# Side-chain changes at a nanobody interface with a DUF4142 protein

A tyrosine, set among leucines on a helical surface, was the most distinctive residue of the site studied on the DUF4142 domain-containing protein of *Rhizobium meliloti*. The binder was a nanobody (VHH). All structures and outcomes described here were computed, and although plausible, they have not been verified by experiment.

Target sequence: MDEKHAAELEKLRNAQGEQFDAAYVQAQLAAHQEALKLLQTYAQGGDSEPLKAHAAKTAPVVQGHLEHAQKLSGG

Starting nanobody: QVQLQESGGGLVEAGGSLRLSCLGSGLVSSIVVRGWFRQAPGKEREFVASIIIATGNTNYADSVKGRFTISRDNAKNTVYLQMSSLKPEDTAVYYCAGMLRSGRTVWGQGTQVTVSS

Here is the predicted structure of the unmutated complex.
């Protein structure tokens, strides 16, 4: 669980200029979305059992981080 | 292609510290998640730590949380595992791994870590 990253994004959004914050937040959202898609796909069809198990365990955590970050960026 | 190379293993006394390195070469930009696994003799390979490259999110196995730290140096294409408060049960071959954007996995060759009591 990476609660520090969610809190860090919230602090950055509140402390920085709106234009700069928006670009940074959009990049972070895109990165989380790409990571989530890969983790989910790998959990189903990946070629390493230990890594598949890790991906399956991690994907819901990343999804939660993504949903939290989306609420902070879009209101 | 992408290749991973571990280094930094060795013999260390219990309570000691050691830093492992995992150098990436080739199309390193294709790696989405990098991590460390370990395998003791007669045991299955087990997860140790991971970092999602684009987001910086980290994960740790319960057995190492608070003692091990994964980090990266983008300029050197290297991921590190800082191990502290080492125990004899941490003795294993440590492998770095990369989950590629294609959905495939790349593994390093492994580096031996031996913790003596």
């Amino acid at each position: 669980m990476d609660e520090k990253h969610a809190a860090e994004l919230e602090k950055l959004r509140n402390a920085q200029g709106e234009q700069f914050d928006a670009a940074y937040v959009q990049a972070q959202l895109a990165a989380h979305q790409e990571a989530l898609k890969l983790l989910q796909t790998y959990a189903q069809g990946g070629d390493s059992e230990p890594l598949k198990a890790h991906a399956a365990k991690t994907a819901p955590v990343v999804q939660g981080h993504l949903e939290h970050a989306q609420k902070l960026s879009g209101g | 292609q992408v290749q991973l190379q571990e280094s930094g293993g060795g013999l260390v006394e219990a309570g000691g510290s050691l830093r492992l390195s995992c150098l990436g070469s080739g199309l390193v930009s294709s790696i989405v998640v990098r991590g460390w696994f370990r395998q003791a003799p007669g045991k299955e390979r087990e997860f140790v730590a991971s970092i999602i490259i684009a987001t910086g999110n980290t994960n740790y196995a319960d057995s190492v949380k608070g003692r091990f730290t994964i980090s990266r140096d983008n300029a050197k294409n290297t991921v590190y595992l800082q191990m502290s408060s080492l125990k004899p049960e941490d003795t294993a071959v440590y492998y770095c791994a990369g989950m590629l954007r294609s959905g495939r996995t790349v593994w390093g060759q492994g580096t031996q870590v031996t913790v003596s009591s």

Residues were numbered sequentially along each chain, without an antibody scheme. Initially, the binder's CDR1 lay against target A35 and L38, its CDR2 reached residues including H32, H54 and T58, and its CDR3 covered the tyrosine, Y42. Framework phenylalanines rested on target P50, L51 and H54. Each mutant was made from, and compared with, the best design so far, termed the working design.

## CDR2 and CDR3 against the helices

The first mutant carried I52L, at a CDR2 isoleucine that rested on target A35. With this change, the predicted verdict for binding was no real difference, and the starting design was retained. The mutant could not be placed reliably on the target, so its contacts offered no explanation.

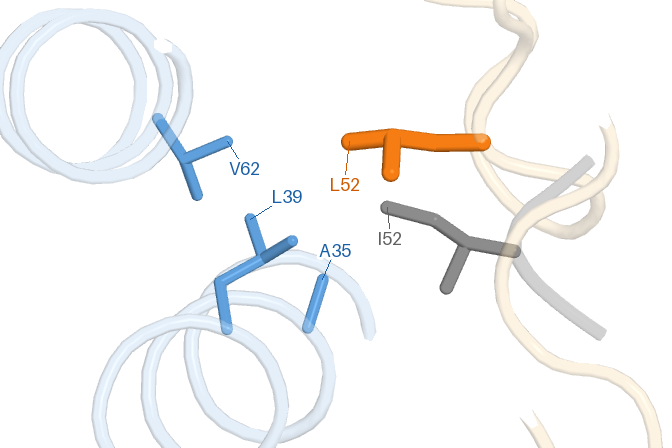
I52L is shown with target A35, L39 and V62, with the old side chain gray, the new one orange and target residues blue. Each close-up shows one of several predicted models, with close polar atoms joined by dashes; the text goes by what most predictions agree on, which may be fewer bonds.

M99A and R104L were made together in CDR3, where M99 lay against target L38, L39, Y42 and L51 and R104 had no lasting contact. The pair was predicted to help binding, and both changes entered the working design. A99 kept target Y42 and L51, while L104 only grazed Y42 and D47. The pose shifted, bringing binder V32 and I52 onto target L39 and moving binder F47 from target H54 to P50, while binder I52 and T55 left target A35 and A31, respectively. The smaller alanine may have let the nanobody settle differently, although neither change was tested alone.

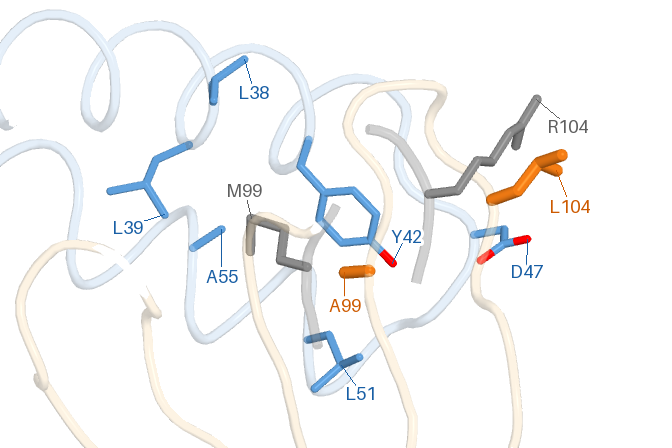
M99A and R104L are shown with target L38, L39, Y42, D47 and L51.

The next mutant combined I51V and T105E. Binder I51 only brushed target H54, whereas T105 hydrogen-bonded to target Y42 and D47 and also held D47 through a backbone bond. In the model, the binder bearing both changes fell far short of the working design and was discarded. No reliable pose emerged. A glutamate beside the acidic D47 seemed the likelier cause, but the valine could not be excluded.

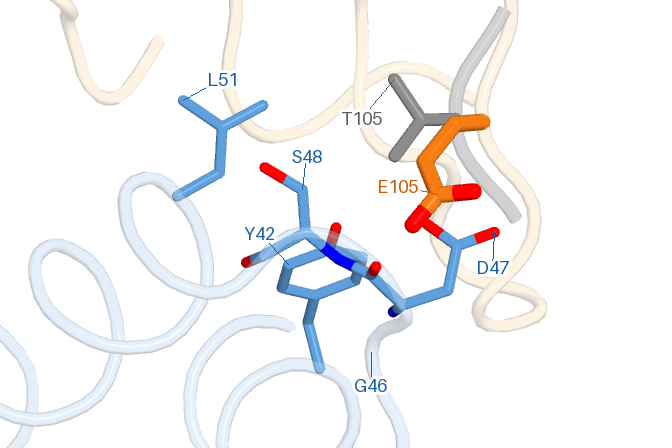
T105E is overlaid on the earlier pose, with target Y42, D47, S48 and L51.

## CDR2 beside target H54 and T58

N57S shortened a binder residue that hydrogen-bonded to target H54 and T58 and also leaned on T58. In predicted binding, the mutant looked equivalent to the working design, and it was not kept. Serine gave up T58 but bonded to H54 through both side chain and backbone, apparently an even exchange.

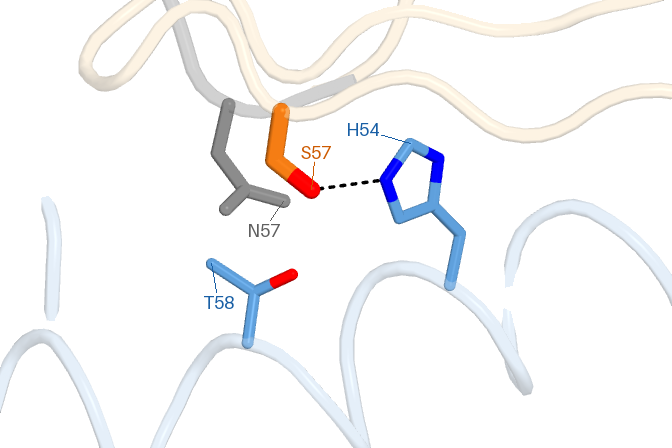
N57S is shown with target H54 and T58.

T55V replaced a binder threonine that only just reached target V62. When it was introduced, predicted binding was essentially unchanged, and threonine stayed. The similarly sized valine skimmed target A35, T58 and V62, probably burying too little surface to matter.

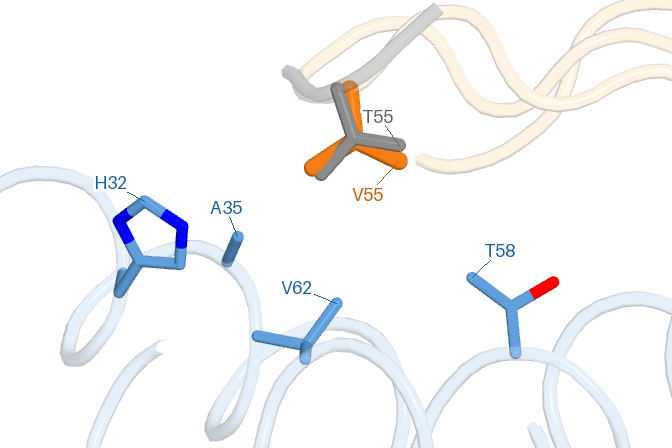
T55V is shown with target H32, A35, T58 and V62.

## CDR3 around target Y42 and D47

T105V put a methyl group in place of the binder hydroxyl that bonded to target Y42 and D47. In this mutant, the modelled interaction was strongly disfavoured, and the change was rejected. No dependable pose was found. Because valine nearly matches threonine in shape, the loss pointed to the hydroxyl and its hydrogen bonds.

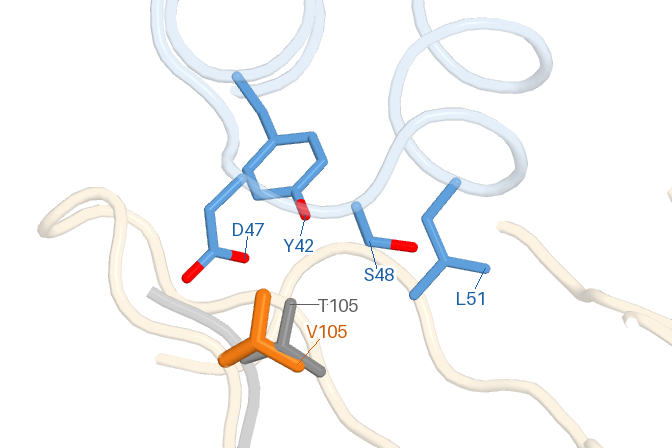
T105V is overlaid on the earlier pose, with target Y42, D47, S48 and L51.

G103K and T105D altered the same threonine and a binder glycine whose backbone bonded to that of target D47. With both introduced, the predicted verdict was severe impairment, and neither was kept. The model gave no settled placement. Aspartate could have repelled D47, and lysine could have strained a turn suited to glycine, but the effects were not separable.

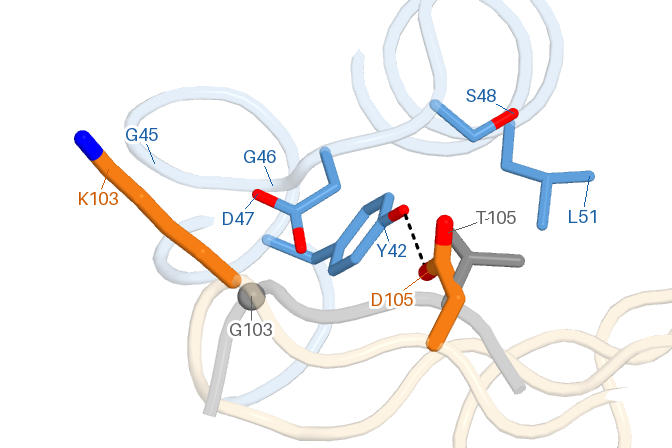
G103K and T105D are shown with target Y42, G45, G46, D47 and S48.

L104S exchanged the binder leucine at the fringe of target Y42 and D47 for a small polar residue. The change was computed to be neutral for binding, and leucine remained. Serine made the same marginal contacts, suggesting that hydrophobic bulk contributed little here.

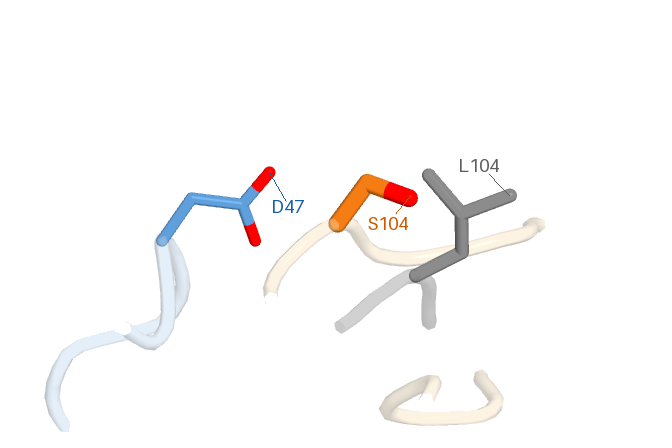
L104S is shown with target D47.

## Positions across the three loops

R34M, at a CDR1 residue without stable target contact, was paired with A99K, at the alanine lying on target Y42 and L51. The binder bearing them underperformed the working design in the prediction and was set aside. It adopted a different pose, in which K99 lay against target F20 and Y24 and formed a salt bridge with D21, while M34 grazed F20. Lysine may have fitted poorly at the original site, though R34M could also have contributed.

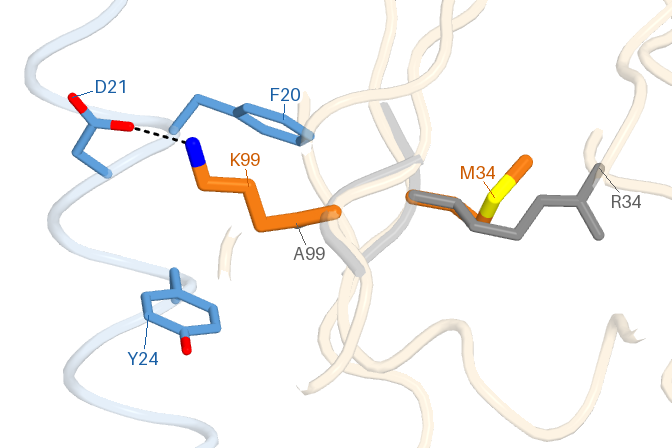
A99K and R34M are shown with target F20, D21 and Y24, with the old binder overlaid on the new pose.

N57S was then combined with R101P. Binder N57 bonded to target H54 and T58, and R101 rested on target L38. This mutant looked like an improvement in predicted binding and became the working design. S57 again bonded to H54, P101 kept the contact with L38, and binder A99 lost target L51. Since N57S alone had been neutral, proline probably supplied the gain, by itself or with the serine, perhaps by stiffening CDR3 while offering a nonpolar ring to the leucine.

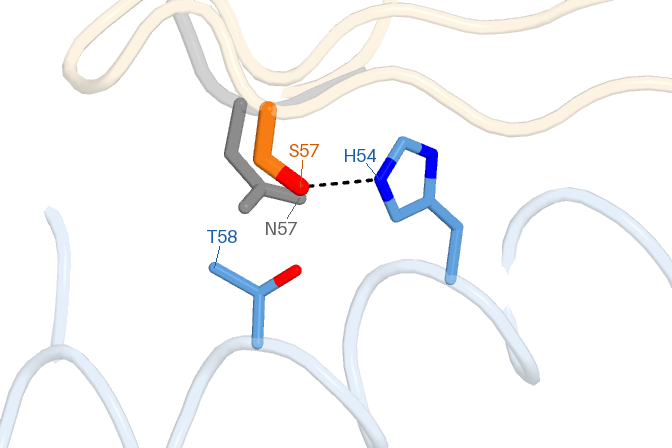
N57S is shown with target H54 and T58.

I52W and A99Y placed aromatic rings where binder I52 met target L39, H54 and T58 and where A99 met target Y42. When they were introduced, predicted binding was greatly weakened, and the working design stood. The mutant had no trustworthy pose. Either ring might have crowded the helices.

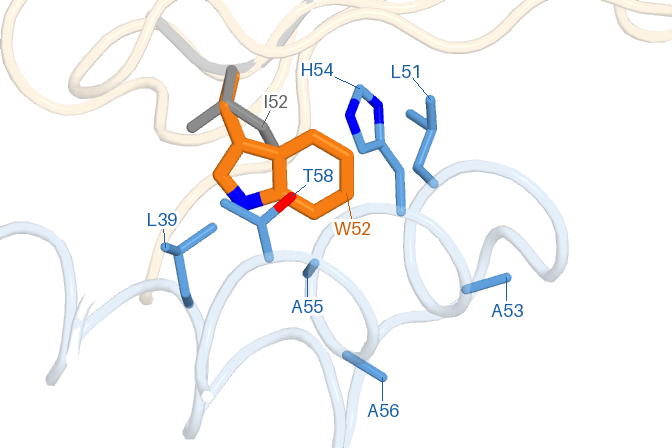
I52W is overlaid on the earlier pose, with target L39, L51, H54, A55 and T58.

## CDR2 and the rim of the interface

I51D put a charge at a binder position that scarcely reached target H54. Under this change, the modelled interaction was disfavoured, and isoleucine was retained. Aspartate made the same faint contact, so the interface did not explain the result. The isoleucine may instead have supported CDR2 from within the nanobody.

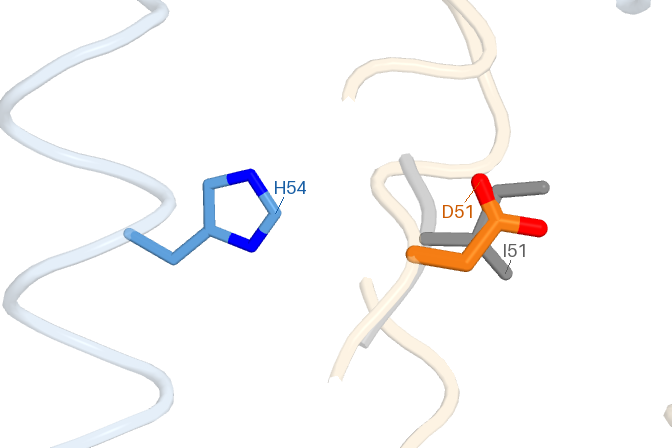
I51D is shown with target H54.

T55S and L104H altered peripheral binder residues, the first lightly touching target T58 and V62 and the second Y42 and D47. With both present, the computed verdict for binding was impairment, and they were dropped. The light contacts persisted, leaving the cause unclear and attributable to neither change in particular.

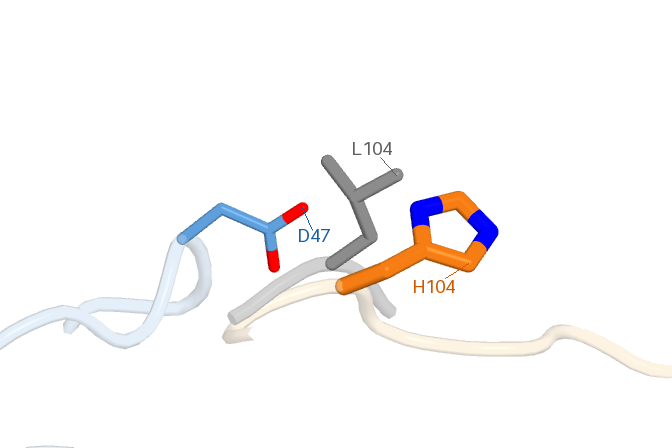
L104H is shown with target D47.

T55S, at that same edge, was also paired with I52S, which shortened the binder side chain lying on target L39, H54 and T58. These changes were predicted to hurt binding and were not adopted. S52 kept H54 and T58 but lost L39, and S55 remained marginal. Binder V33 moved from target L51 to H54 and A55, while binder A99 regained L51. Lost hydrophobic contact with L39 was a plausible cause, although T55S, common to this mutant and the previous one, may have contributed.

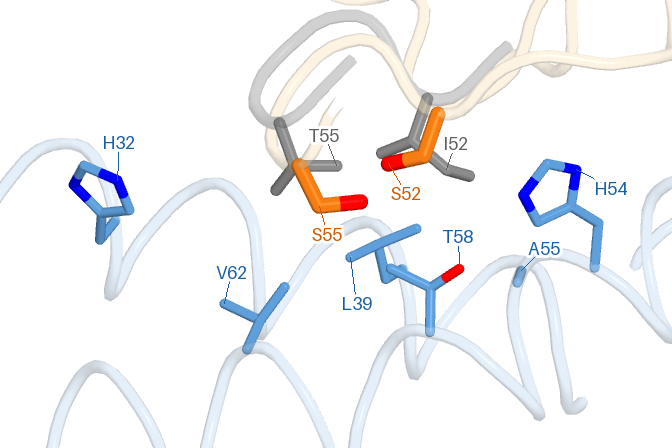
I52S and T55S are shown with target L39, H54, A55, T58 and V62.

A54I enlarged a binder alanine that had only glancing contact with target A35. The binder bearing it outperformed the working design in the model and replaced it. Isoleucine nestled against target H32 and A35, and its branched nonpolar chain probably filled space that alanine had left open.

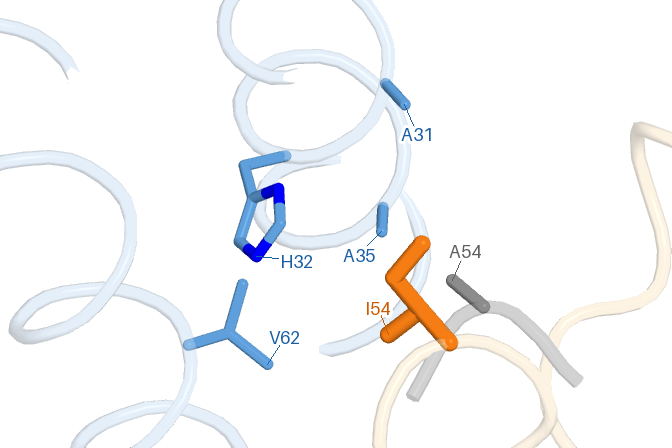
A54I is shown with target A31, H32, A35 and V62.

## Contacts with target Y42 and H54

T105G removed the binder side chain that hydrogen-bonded to target Y42 and D47. The mutant looked like a large step backward in predicted binding and was discarded. Glycine preserved the backbone bond to D47, but the side-chain bonds vanished, and binder I54 lost target H32. As with valine, the missing hydroxyl was the likely cause.

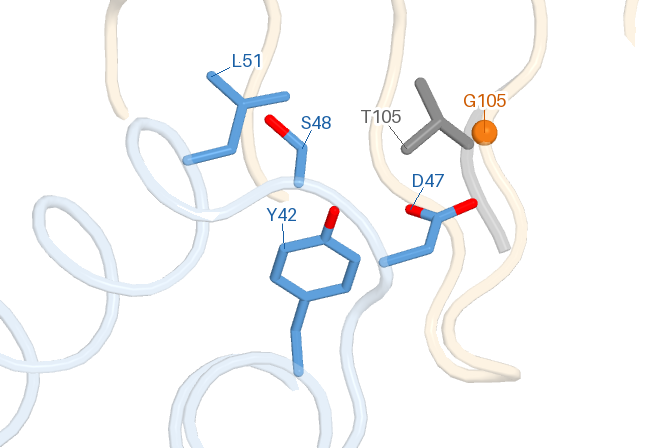
T105G is shown with target Y42, D47, S48 and L51.

A99R substituted a long, charged side chain for the binder alanine resting on target Y42. When it was introduced, modelled binding was sharply weakened, so alanine stayed. No credible pose was obtained. This single change suggested that the position had little room for bulk or charge, consistent with the lysine and tyrosine mutants.

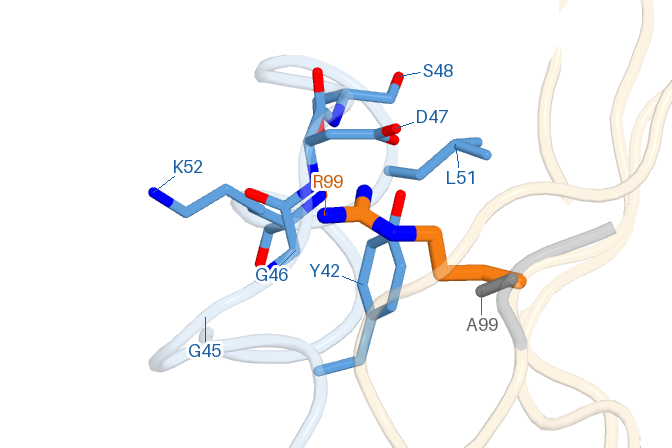
A99R is overlaid on the earlier pose, with target Y42, D47, S48 and L51.

S50K and I51F changed a binder serine that hydrogen-bonded to target H54 and the neighbouring isoleucine, which grazed it. In this mutant, interaction was predicted to be strongly disfavoured, and neither change was kept. The binder could not be positioned with confidence. Lysine may have disrupted the bond to H54, or phenylalanine may have distorted the base of CDR2.

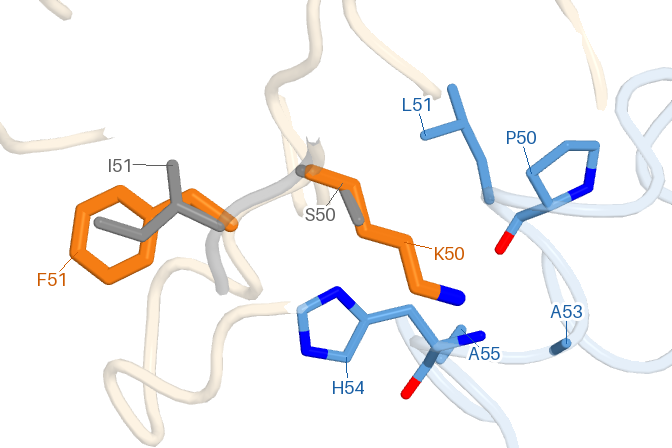
S50K and I51F are overlaid on the earlier pose, with target P50, L51, A53, H54 and A55.

## The interface as a whole

The best design carried A54I, N57S, M99A, R101P and R104L. Its predicted binding was far better than that of the starting nanobody, although confidence in the modelled interface was only moderate.

Final sequence: QVQLQESGGGLVEAGGSLRLSCLGSGLVSSIVVRGWFRQAPGKEREFVASIIIITGSTNYADSVKGRFTISRDNAKNTVYLQMSSLKPEDTAVYYCAGALPSGLTVWGQGTQVTVSS

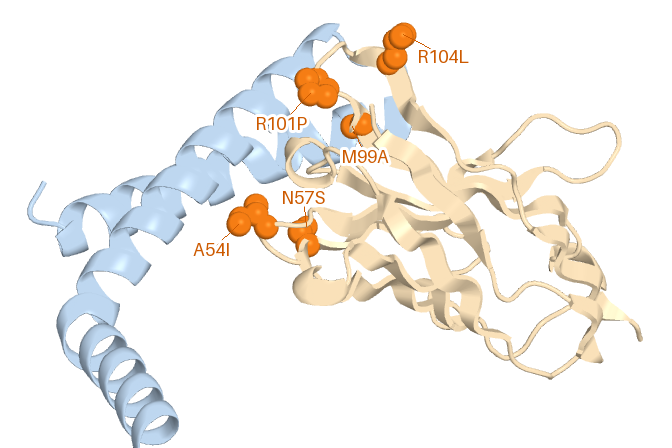
The final complex is shown with the target pale blue, the binder pale orange and side chains that differ from the start as orange spheres.

The predictions favoured a binder that combined hydrogen bonds to target Y42, D47 and H54 with compact nonpolar contacts along the helices. The clearest preference was for threonine at binder position 105, bonding to Y42 and D47 alongside the backbone bond from binder G103. Elsewhere in CDR3, the favoured combination placed a small alanine at 99 against target Y42 and proline at 101 against target L38.

In CDR2, the predictions favoured isoleucine at 54 for target H32 and A35, probably an aliphatic residue at 52 for target L39, and isoleucine over aspartate at 51. Small polar residues at 50 and 57 supplied the bonds to target H54. Binder V32, V33, F37 and F47 added nonpolar contacts, and N59 bonded to target K57, but these were never varied. Position 55 tolerated valine and 104 tolerated serine, without predicted gain.

Above all, the predictions argued against replacing the threonine at 105 or placing a long, charged residue at 99. Less certainly, because the changes came in pairs, they also argued against bulky residues at binder positions 50, 51, 52 and 103, tyrosine at 99, and serine at 52 or 55.